An aspartate, the last of three in a row, sits in an acidic loop between two strands of the target, an archaeal Halobacterial output domain-containing protein.

Target sequence: MTDDSEAPADTFGVSIGVDDDALRFLVHVPSNLTAPWDDRDAFQRLVEEAVWERLDRERTLGAVGRVADAGERVELGTVTLTPDGTVVDHDLSLPET

The binder is an antibody Fv, with heavy-chain and light-chain residues numbered sequentially along each chain.

Starting sequences: VH: QVQLQESGPGLVKPSETLSLTCTVSGFDVLKRTWHWVRQAPGKGLEWLGVINFKRKTIYNTPFTSRLTISVDTSKNQFSLKLSSVTAADTAVYYCARLGGRALDHWGQGTLVTVSS VL: EIVLTQSPDFQSVTPKEKVTITCRASQSIGTKLHWYQQKPDQSPKLLIKHASTLQSGIPSRFSGSGSGTDFTLTINSLEAEDAATYYCQQYGDKRRTFGQGTKLEIK

The predicted pose of the binder on its target:
Amino acid sequence: MTDDSEAPADTFGVSIGVDDDALRFLVHVPSNLTAPWDDRDAFQRLVEEAVWERLDRERTLGAVGRVADAGERVELGTVTLTPDGTVVDHDLSLPET
Amino acid sequence: QVQLQESGPGLVKPSETLSLTCTVSGFDVLKRTWHWVRQAPGKGLEWLGVINFKRKTIYNTPFTSRLTISVDTSKNQFSLKLSSVTAADTAVYYCARLGGRALDHWGQGTLVTVSS
Amino acid sequence: EIVLTQSPDFQSVTPKEKVTITCRASQSIGTKLHWYQQKPDQSPKLLIKHASTLQSGIPSRFSGSGSGTDFTLTINSLEAEDAATYYCQQYGDKRRTFGQGTKLEIK
């Protein structure tokens, strides 16, 4: 088997949590990370950046606010990235209104 | 880390529109609920209104015909417009962030004087 | 409109004394009341949330109590730096209101 990994990557789930007064960007971390991440804040920021490079931030957050009530979460999909911030795959969609 | 800064003209003529902007640093303006509060010189705090993360606004009753609160996503700002001002609108204007149902972060305030 | 009436409007106080400020709501608001402190030439600062929950970073000499229509802010052993104006704010209605304020000065 050839070594086809250039850098290990991990796949993160992404959702928007709705609170009474705010929206929260939520990253679902896989049970086993394969890449050497520095800390939790490193992948949290990189995942959010990757999402907003691919989904319209205003349109996405607006749609979440319309479709969900406090206590609910709206799934956006997944992002696969390396610790240096390279996005190797993604499956993201706007929430349906 | 969250910082709020009010900006706008310090002097506005009677009958014109007072326009202020609150620049938000350290947080995404689209993810929170934002308030405007004012304080006339020597007087107490007066709640003006709110814009929530769903873009819904609620204004204090005396201001419903004159007040507009809005968000500018490209500049990470929210703003206040108060039309048909009089000397009674002379005040320090504060922007504030809602957290835990309370105003947990406030700007420094900016004085707006309504005078000829 | 929910009107909040604070008492007293003004109080001259001695350091280390216990100070009590009241806020009365024109209708029941449960515990949906906050307290703010404003020192001269400064922005308001959140002290107490939900009638009785101390905000992070606020000294433990501050406490709040009450529910329904009658609420109290207490300063146990006043410090000189507590000279300020204190405001209650209700969120029992979608339109918020502040009390008229209580000014504390040091004797």

Every structure and binding outcome here is a computer prediction, with nothing measured. Each round tests swaps against the parent sequence, the best design so far. The first parent has no reliably modelled position on the target.

## Round 1

Q: What does heavy-chain L30T + R32S + R101K do?

A: The variant is predicted to bind more weakly. Two CDR-H1 side chains become small and polar, while CDR-H3 keeps its positive charge. Neither design docks convincingly, so contacts cannot explain the loss.

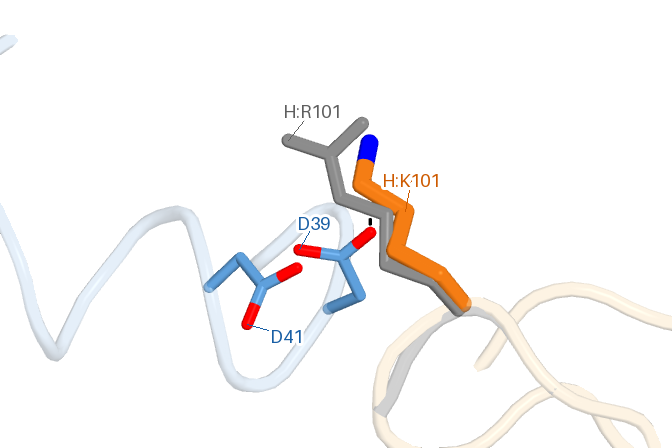
Heavy-chain R101K near target D39 and D41, with the old binder overlaid on the new pose (old side chain gray, new orange, target residues blue). Each close-up shows one of several predicted models, with close polar atoms joined by dashes; some don't hold up in repeat predictions, and the text doesn't count them.

## Round 2

Q: How does heavy-chain D28E fare?

A: It is predicted to bind more weakly than the parent sequence. The CDR-H1 acid keeps its charge and grows by one carbon, but its partners, if any, remain uncertain.

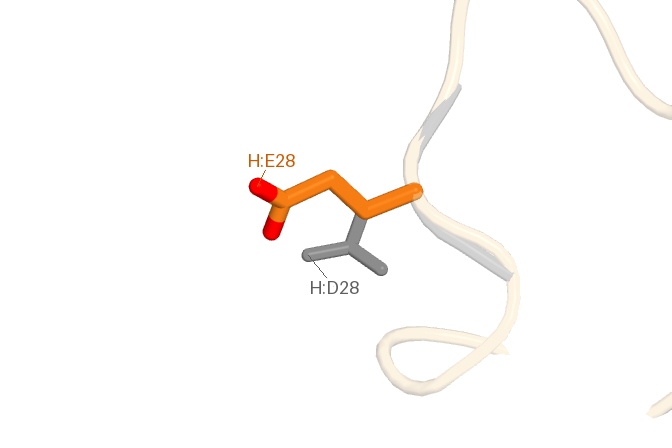
Heavy-chain D28E, with the old binder overlaid on the new pose and no target residue close enough to draw.

## Round 3

Q: What follows from reversing a CDR-H1 charge with heavy-chain K31E?

A: Weaker binding is predicted. An extra acid may be unwelcome on this acid-rich target, though there is no dependable pose to check that against.

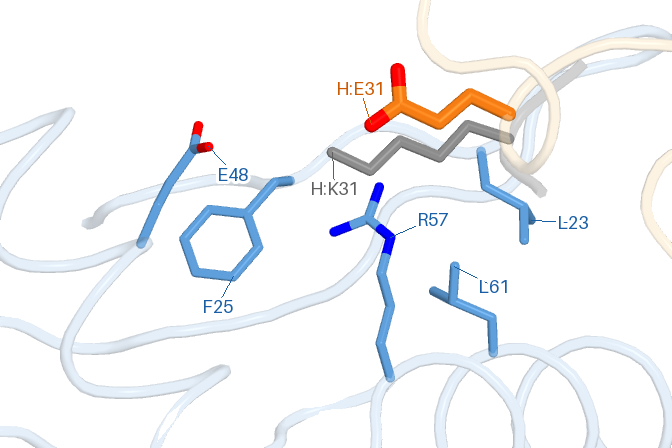
Heavy-chain K31E with target L23, F25, E48, R57 and L61.

## Round 4

Q: What about a large aromatic side chain, heavy-chain D28W?

A: This design is predicted to bind more weakly. The swap trades charge for bulk, and the antibody's placement stays unresolved, leaving the cause open.

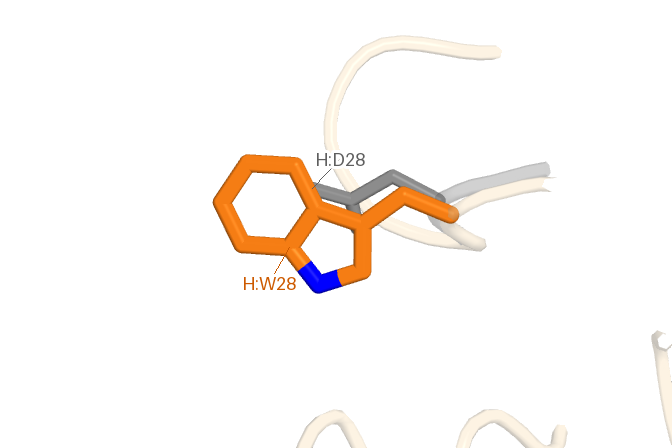
Heavy-chain D28W, with the old binder overlaid on the new pose and no target residue within drawing range.

## Round 5

Q: What happens with heavy-chain R55G + R101K?

A: The pair is predicted to bind more weakly. CDR-H2 loses a charged side chain and CDR-H3 exchanges one base for another, with no trustworthy contacts to interpret. The starting design remains the parent sequence.

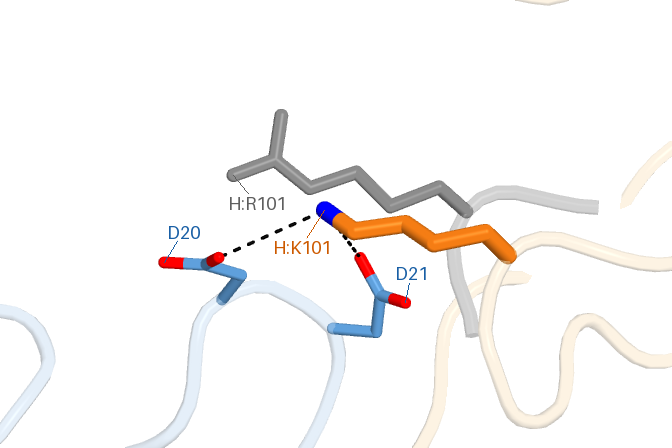
Heavy-chain R101K beside target D20 and D21.

## Round 6

Q: Does heavy-chain K54R, which preserves a CDR-H2 charge, make a difference?

A: Yes, the antibody is predicted to bind more tightly. A well-defined pose emerges, in which heavy-chain R54 rests against target G65 and hydrogen-bonds to the backbone of G65 and A68, where a helix gives way to a loop. Arginine's broad guanidinium group can probably bridge these backbone oxygens better than lysine's single amine. The swap joins the parent sequence.

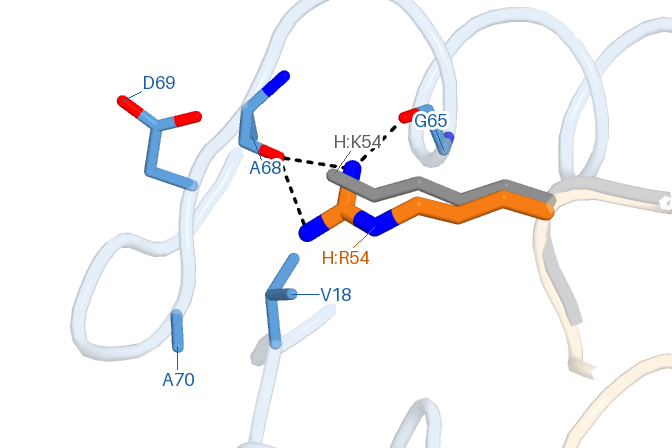
Heavy-chain K54R among target V18, G65, A68, D69 and A70.

## Round 7

Q: What is the effect of heavy-chain D28Y + R32V + L98Q?

A: Predicted binding is far weaker. In the parent, heavy-chain D28 forms a salt bridge with target R57, heavy-chain R32 lies against target A22, and heavy-chain L98 in CDR-H3 meets target D21. The variant has no clear pose. Losing the salt bridge may contribute, but the swaps cannot be judged separately.

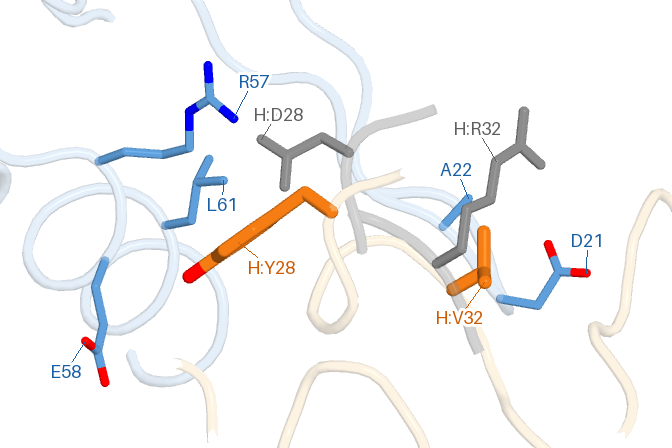
Heavy-chain D28Y and R32V with target D21, A22, R57, E58 and L61.

## Round 8

Q: What if lysine and arginine trade places, as heavy-chain K31R + R54K?

A: The result is predicted to bind more weakly, and its placement becomes uncertain. The parent's heavy-chain K31 makes a salt bridge with target E48, and both packing and a backbone hydrogen bond with target L23. Arginine could in principle do the same, so undoing round 6 is a plausible cause, though unproven here.

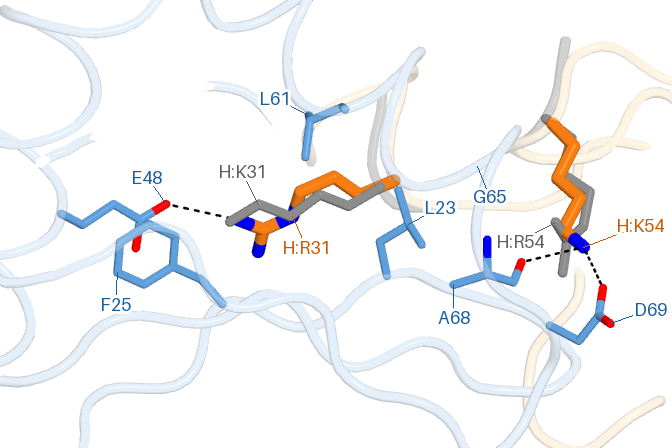
Heavy-chain K31R and R54K with target L23, E48, G65 and A68.

## Round 9

Q: How does heavy-chain K31M + G100D compare?

A: It is predicted to bind more tightly, and both swaps carry forward. Heavy-chain M31 gives up the salt bridge with target E48 but keeps the backbone bond to target L23, and its packing spreads from L23 to R24, F25 and L61. A flexible, nonpolar side chain seems well suited to this largely hydrophobic patch.

In CDR-H3, heavy-chain G100 has a backbone hydrogen bond to target D21, whereas its aspartate replacement makes no lasting contact. Elsewhere, heavy-chain D28 is no longer near the like charge of target E48, and heavy-chain R55 loses a hydrogen bond to the target E58 backbone. Methionine's packing is an appealing explanation, but neither swap is tested alone.

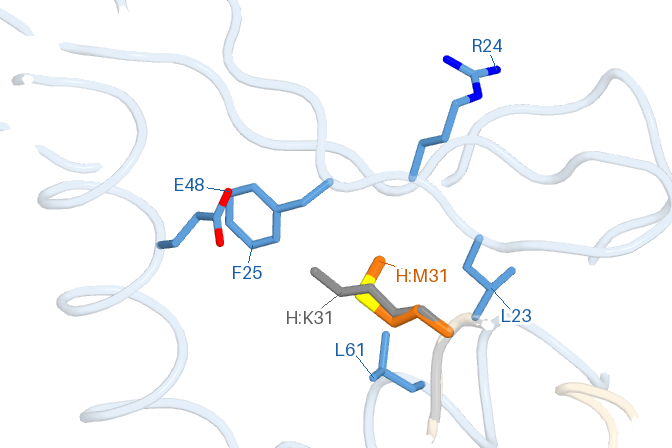
Heavy-chain K31M among target L23, R24, F25, E48 and L61.

## Round 10

Q: What comes of introducing rings with heavy-chain D28H + R32F + R54F?

A: The variant is predicted to bind far more weakly, with no settled pose. It removes the acid paired with target R57, the arginine against target A22, and the arginine bonded to target G65 and A68. Phenylalanine's side chain cannot donate hydrogen bonds, which may account for part of the drop.

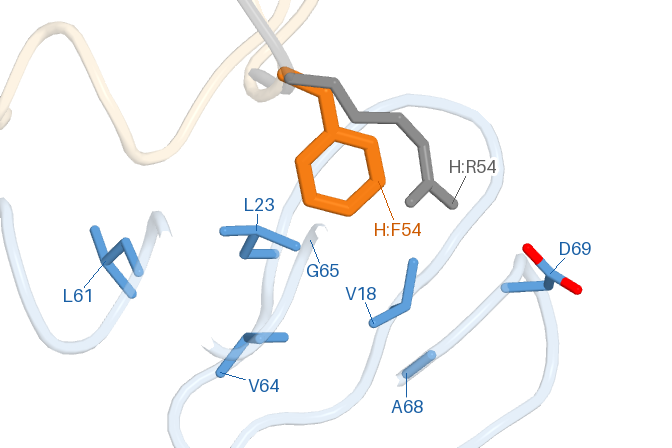
Heavy-chain R54F with target V18, L61, V64, G65 and A68.

## Round 11

Q: How does CDR-H2 respond to heavy-chain R54L + R55G?

A: Much weaker binding is predicted, and the docking is no longer reliable. Heavy-chain R55 has no stable partner in the parent, so suspicion falls on losing heavy-chain R54's bonds to the target backbone. Glycine might also loosen the loop.

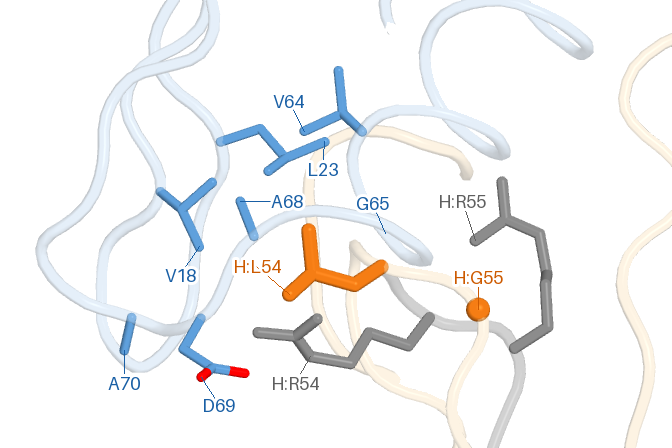
Heavy-chain R54L and R55G near target V18, G65, A68 and D69.

## Round 12

Q: What does heavy-chain L30M + M31V + T33R do in CDR-H1?

A: This design is predicted to bind far more weakly. In the parent, heavy-chain L30 leans on target helix residues R57, E58 and L61, while heavy-chain T33 hydrogen-bonds to the backbone of target D21. Arginine may crowd that loop, and valine may fall short of methionine's reach, but the variant's pose is too uncertain to tell.

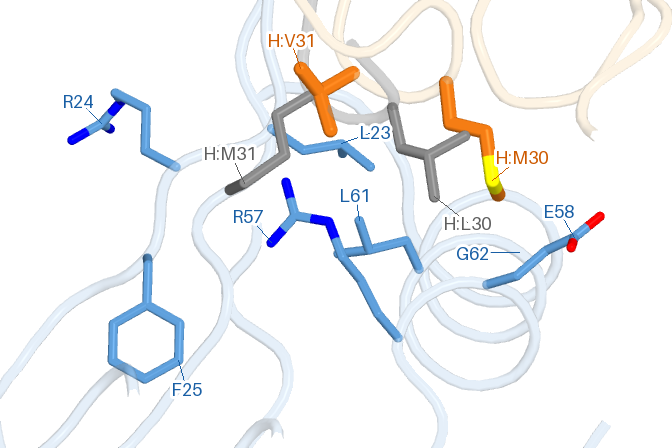
Heavy-chain M31V and L30M with target L23, F25, R57, E58 and L61.

## Round 13

Q: What happens when heavy-chain F53W enlarges a CDR-H2 ring?

A: The antibody is predicted to bind more weakly. Tryptophan retains phenylalanine's packing against target V18, D21, A22 and L23, reaches target G65, and hydrogen-bonds to the target D19 backbone. Heavy-chain R55 also gains a salt bridge with target E58. These added contacts do not explain the loss; perhaps the larger ring fits only with some strain.

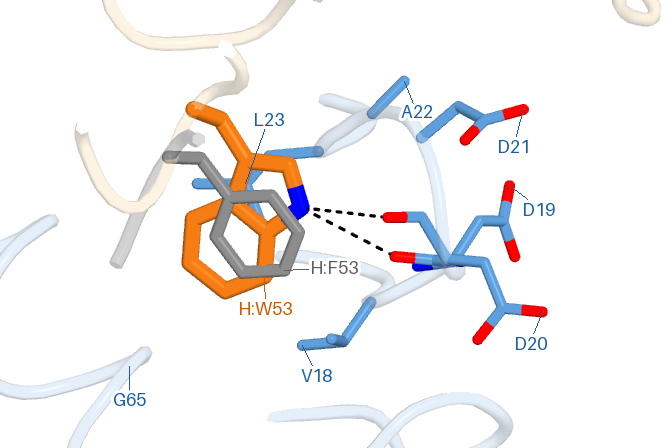
Heavy-chain F53W among target V18, D19, D21, A22, L23 and G65.

## Round 14

Q: Where does heavy-chain L30T + T33Y + R54T lead?

A: To far weaker predicted binding, without a dependable pose. Threonine shortens both the side chain on the target helix and the one reaching target G65 and A68, while tyrosine adds bulk at the position beside target D21. Any of these could be responsible.

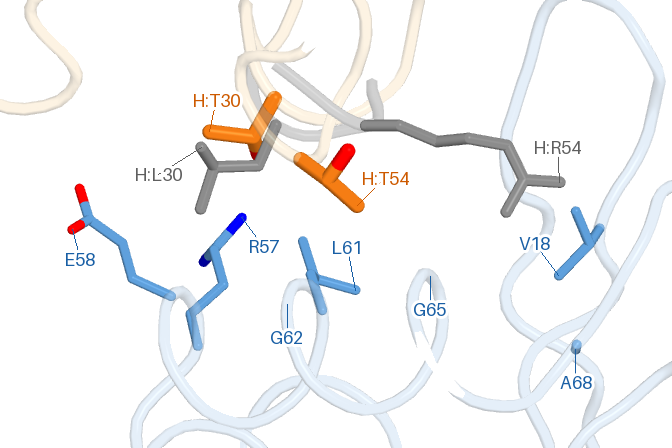
Heavy-chain R54T and L30T with target R57, E58, L61, G65 and A68.

## Round 15

Q: What does heavy-chain R54K do on its own?

A: The lysine version is predicted to bind more weakly. It still touches target G65 but loses the hydrogen bonds to the G65 and A68 backbone, and a new salt bridge between heavy-chain R55 and target E58 does not compensate. With round 6, this suggests that arginine's hydrogen-bonding geometry matters beyond its charge.

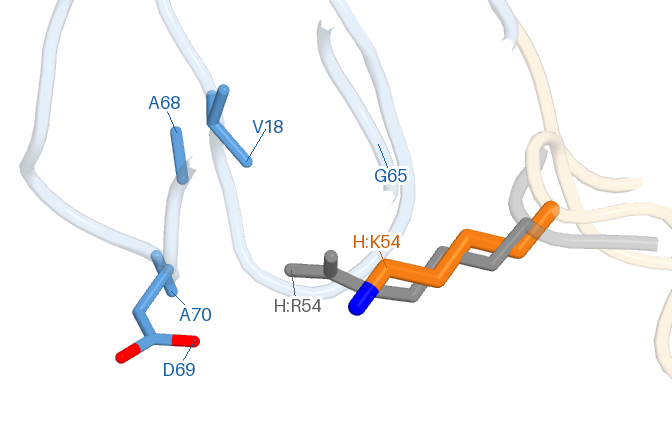
Heavy-chain R54K beside target V18, G65, A68, D69 and A70.

## Round 16

Q: How does heavy-chain M31K + R54L + R101K turn out?

A: Binding is predicted to be much weaker, and no clear pose survives. Charge returns to the position by target L23 and F25, leucine cannot supply arginine's hydrogen bonds, and the heavy-chain R101 that pairs with target D21 is replaced. Each swap's share is unknown.

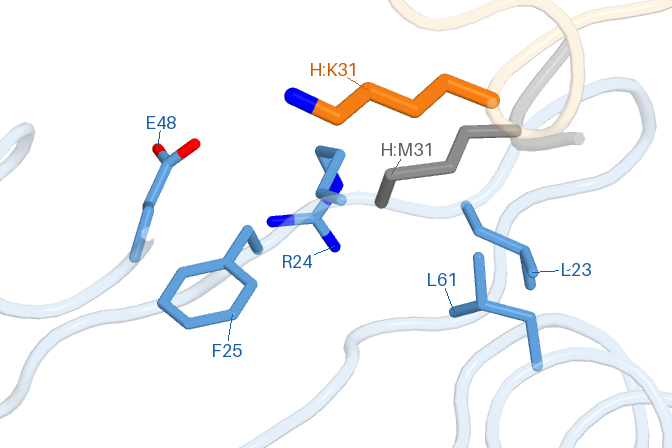
Heavy-chain M31K with target L23, R24, F25, E48 and L61, the variant overlaid on the earlier design's pose.

## Round 17

Q: What about heavy-chain L30Y + M31L + L98Y?

A: The combination is predicted to bind far more weakly and cannot be placed with confidence. Tyrosines may be too bulky where leucines meet the target helix and target D21. Branched leucine may also fit the patch around target F25 less readily than methionine.

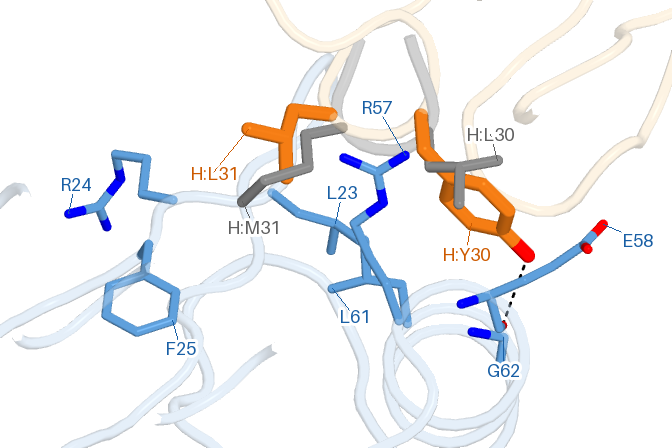
Heavy-chain M31L and L30Y with target L23, F25, R57, E58 and L61.

## Round 18

Q: What results from heavy-chain R32Q + K56R + I58T?

A: The variant is predicted to bind more tightly, and all three swaps are kept. Heavy-chain R32 packs against target A22, whereas glutamine only grazes target D21, A22 and L23. The two CDR-H2 positions make no persistent target contact before or after. Elsewhere, heavy-chain R101 gains a backbone hydrogen bond to target D21, and heavy-chain D28 stops packing against target R57 while keeping its salt bridge. The benefit may be indirect, through loop positioning, and cannot be assigned to one swap.

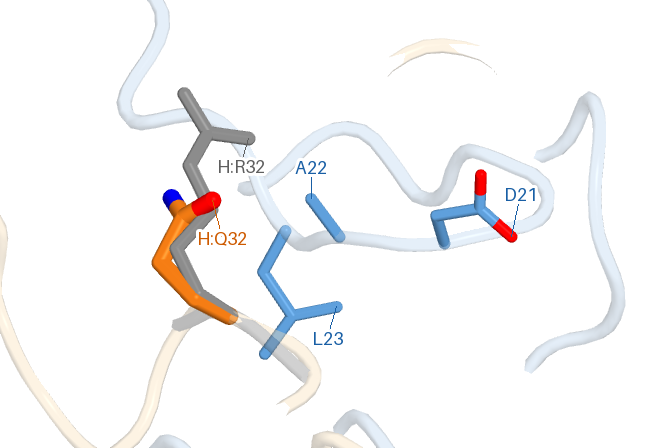
Heavy-chain R32Q beside target D21, A22 and L23.

## The resulting design

The best design overall carries heavy-chain K31M + R32Q + R54's introducing swap, K54R, along with K56R + I58T + G100D. Its light-chain sequence is unchanged. It has a confidently modelled interface and is predicted to bind far more tightly than the start.

Final sequences: VH: QVQLQESGPGLVKPSETLSLTCTVSGFDVLMQTWHWVRQAPGKGLEWLGVINFRRRTTYNTPFTSRLTISVDTSKNQFSLKLSSVTAADTAVYYCARLGDRALDHWGQGTLVTVSS VL: EIVLTQSPDFQSVTPKEKVTITCRASQSIGTKLHWYQQKPDQSPKLLIKHASTLQSGIPSRFSGSGSGTDFTLTINSLEAEDAATYYCQQYGDKRRTFGQGTKLEIK

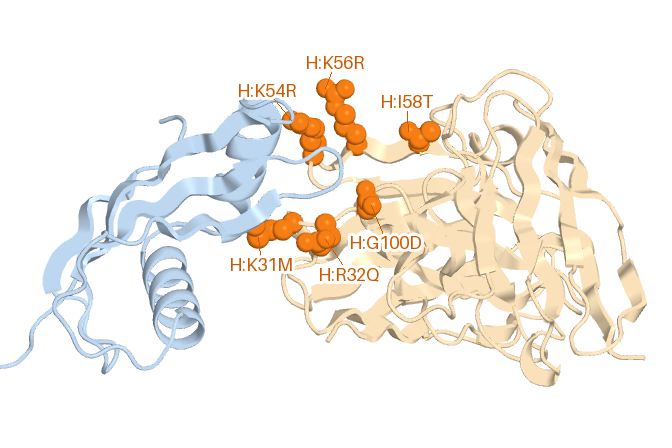
The whole final complex, with the target pale blue, the binder pale orange and side chains that differ from the start as orange spheres.

## What this target wants

The predictions favor an interface carried by heavy-chain residues. The clearest preference, supported by single swaps in both directions, is arginine at heavy-chain 54, bonding to the backbone of target G65 and A68. Next door, heavy-chain F53 covers target V18 and D21 through L23, and is preferred to tryptophan.

Other preferences rest on combined swaps and modelled contacts. Nonpolar heavy-chain L30 and M31 cover the target helix around L61 and the strand from L23 to F25, while heavy-chain framework residue T73 touches target E58. An acid at heavy-chain 28 pairs with target R57. Target D21 is held by hydrogen bonds from the small heavy-chain T33, packing from heavy-chain L98 and a salt bridge from heavy-chain R101.

The predictions argue against replacing heavy-chain R54, even with lysine, enlarging heavy-chain F53, or changing several of these contact residues at once. Extra contacts alone are no guarantee of tighter predicted binding.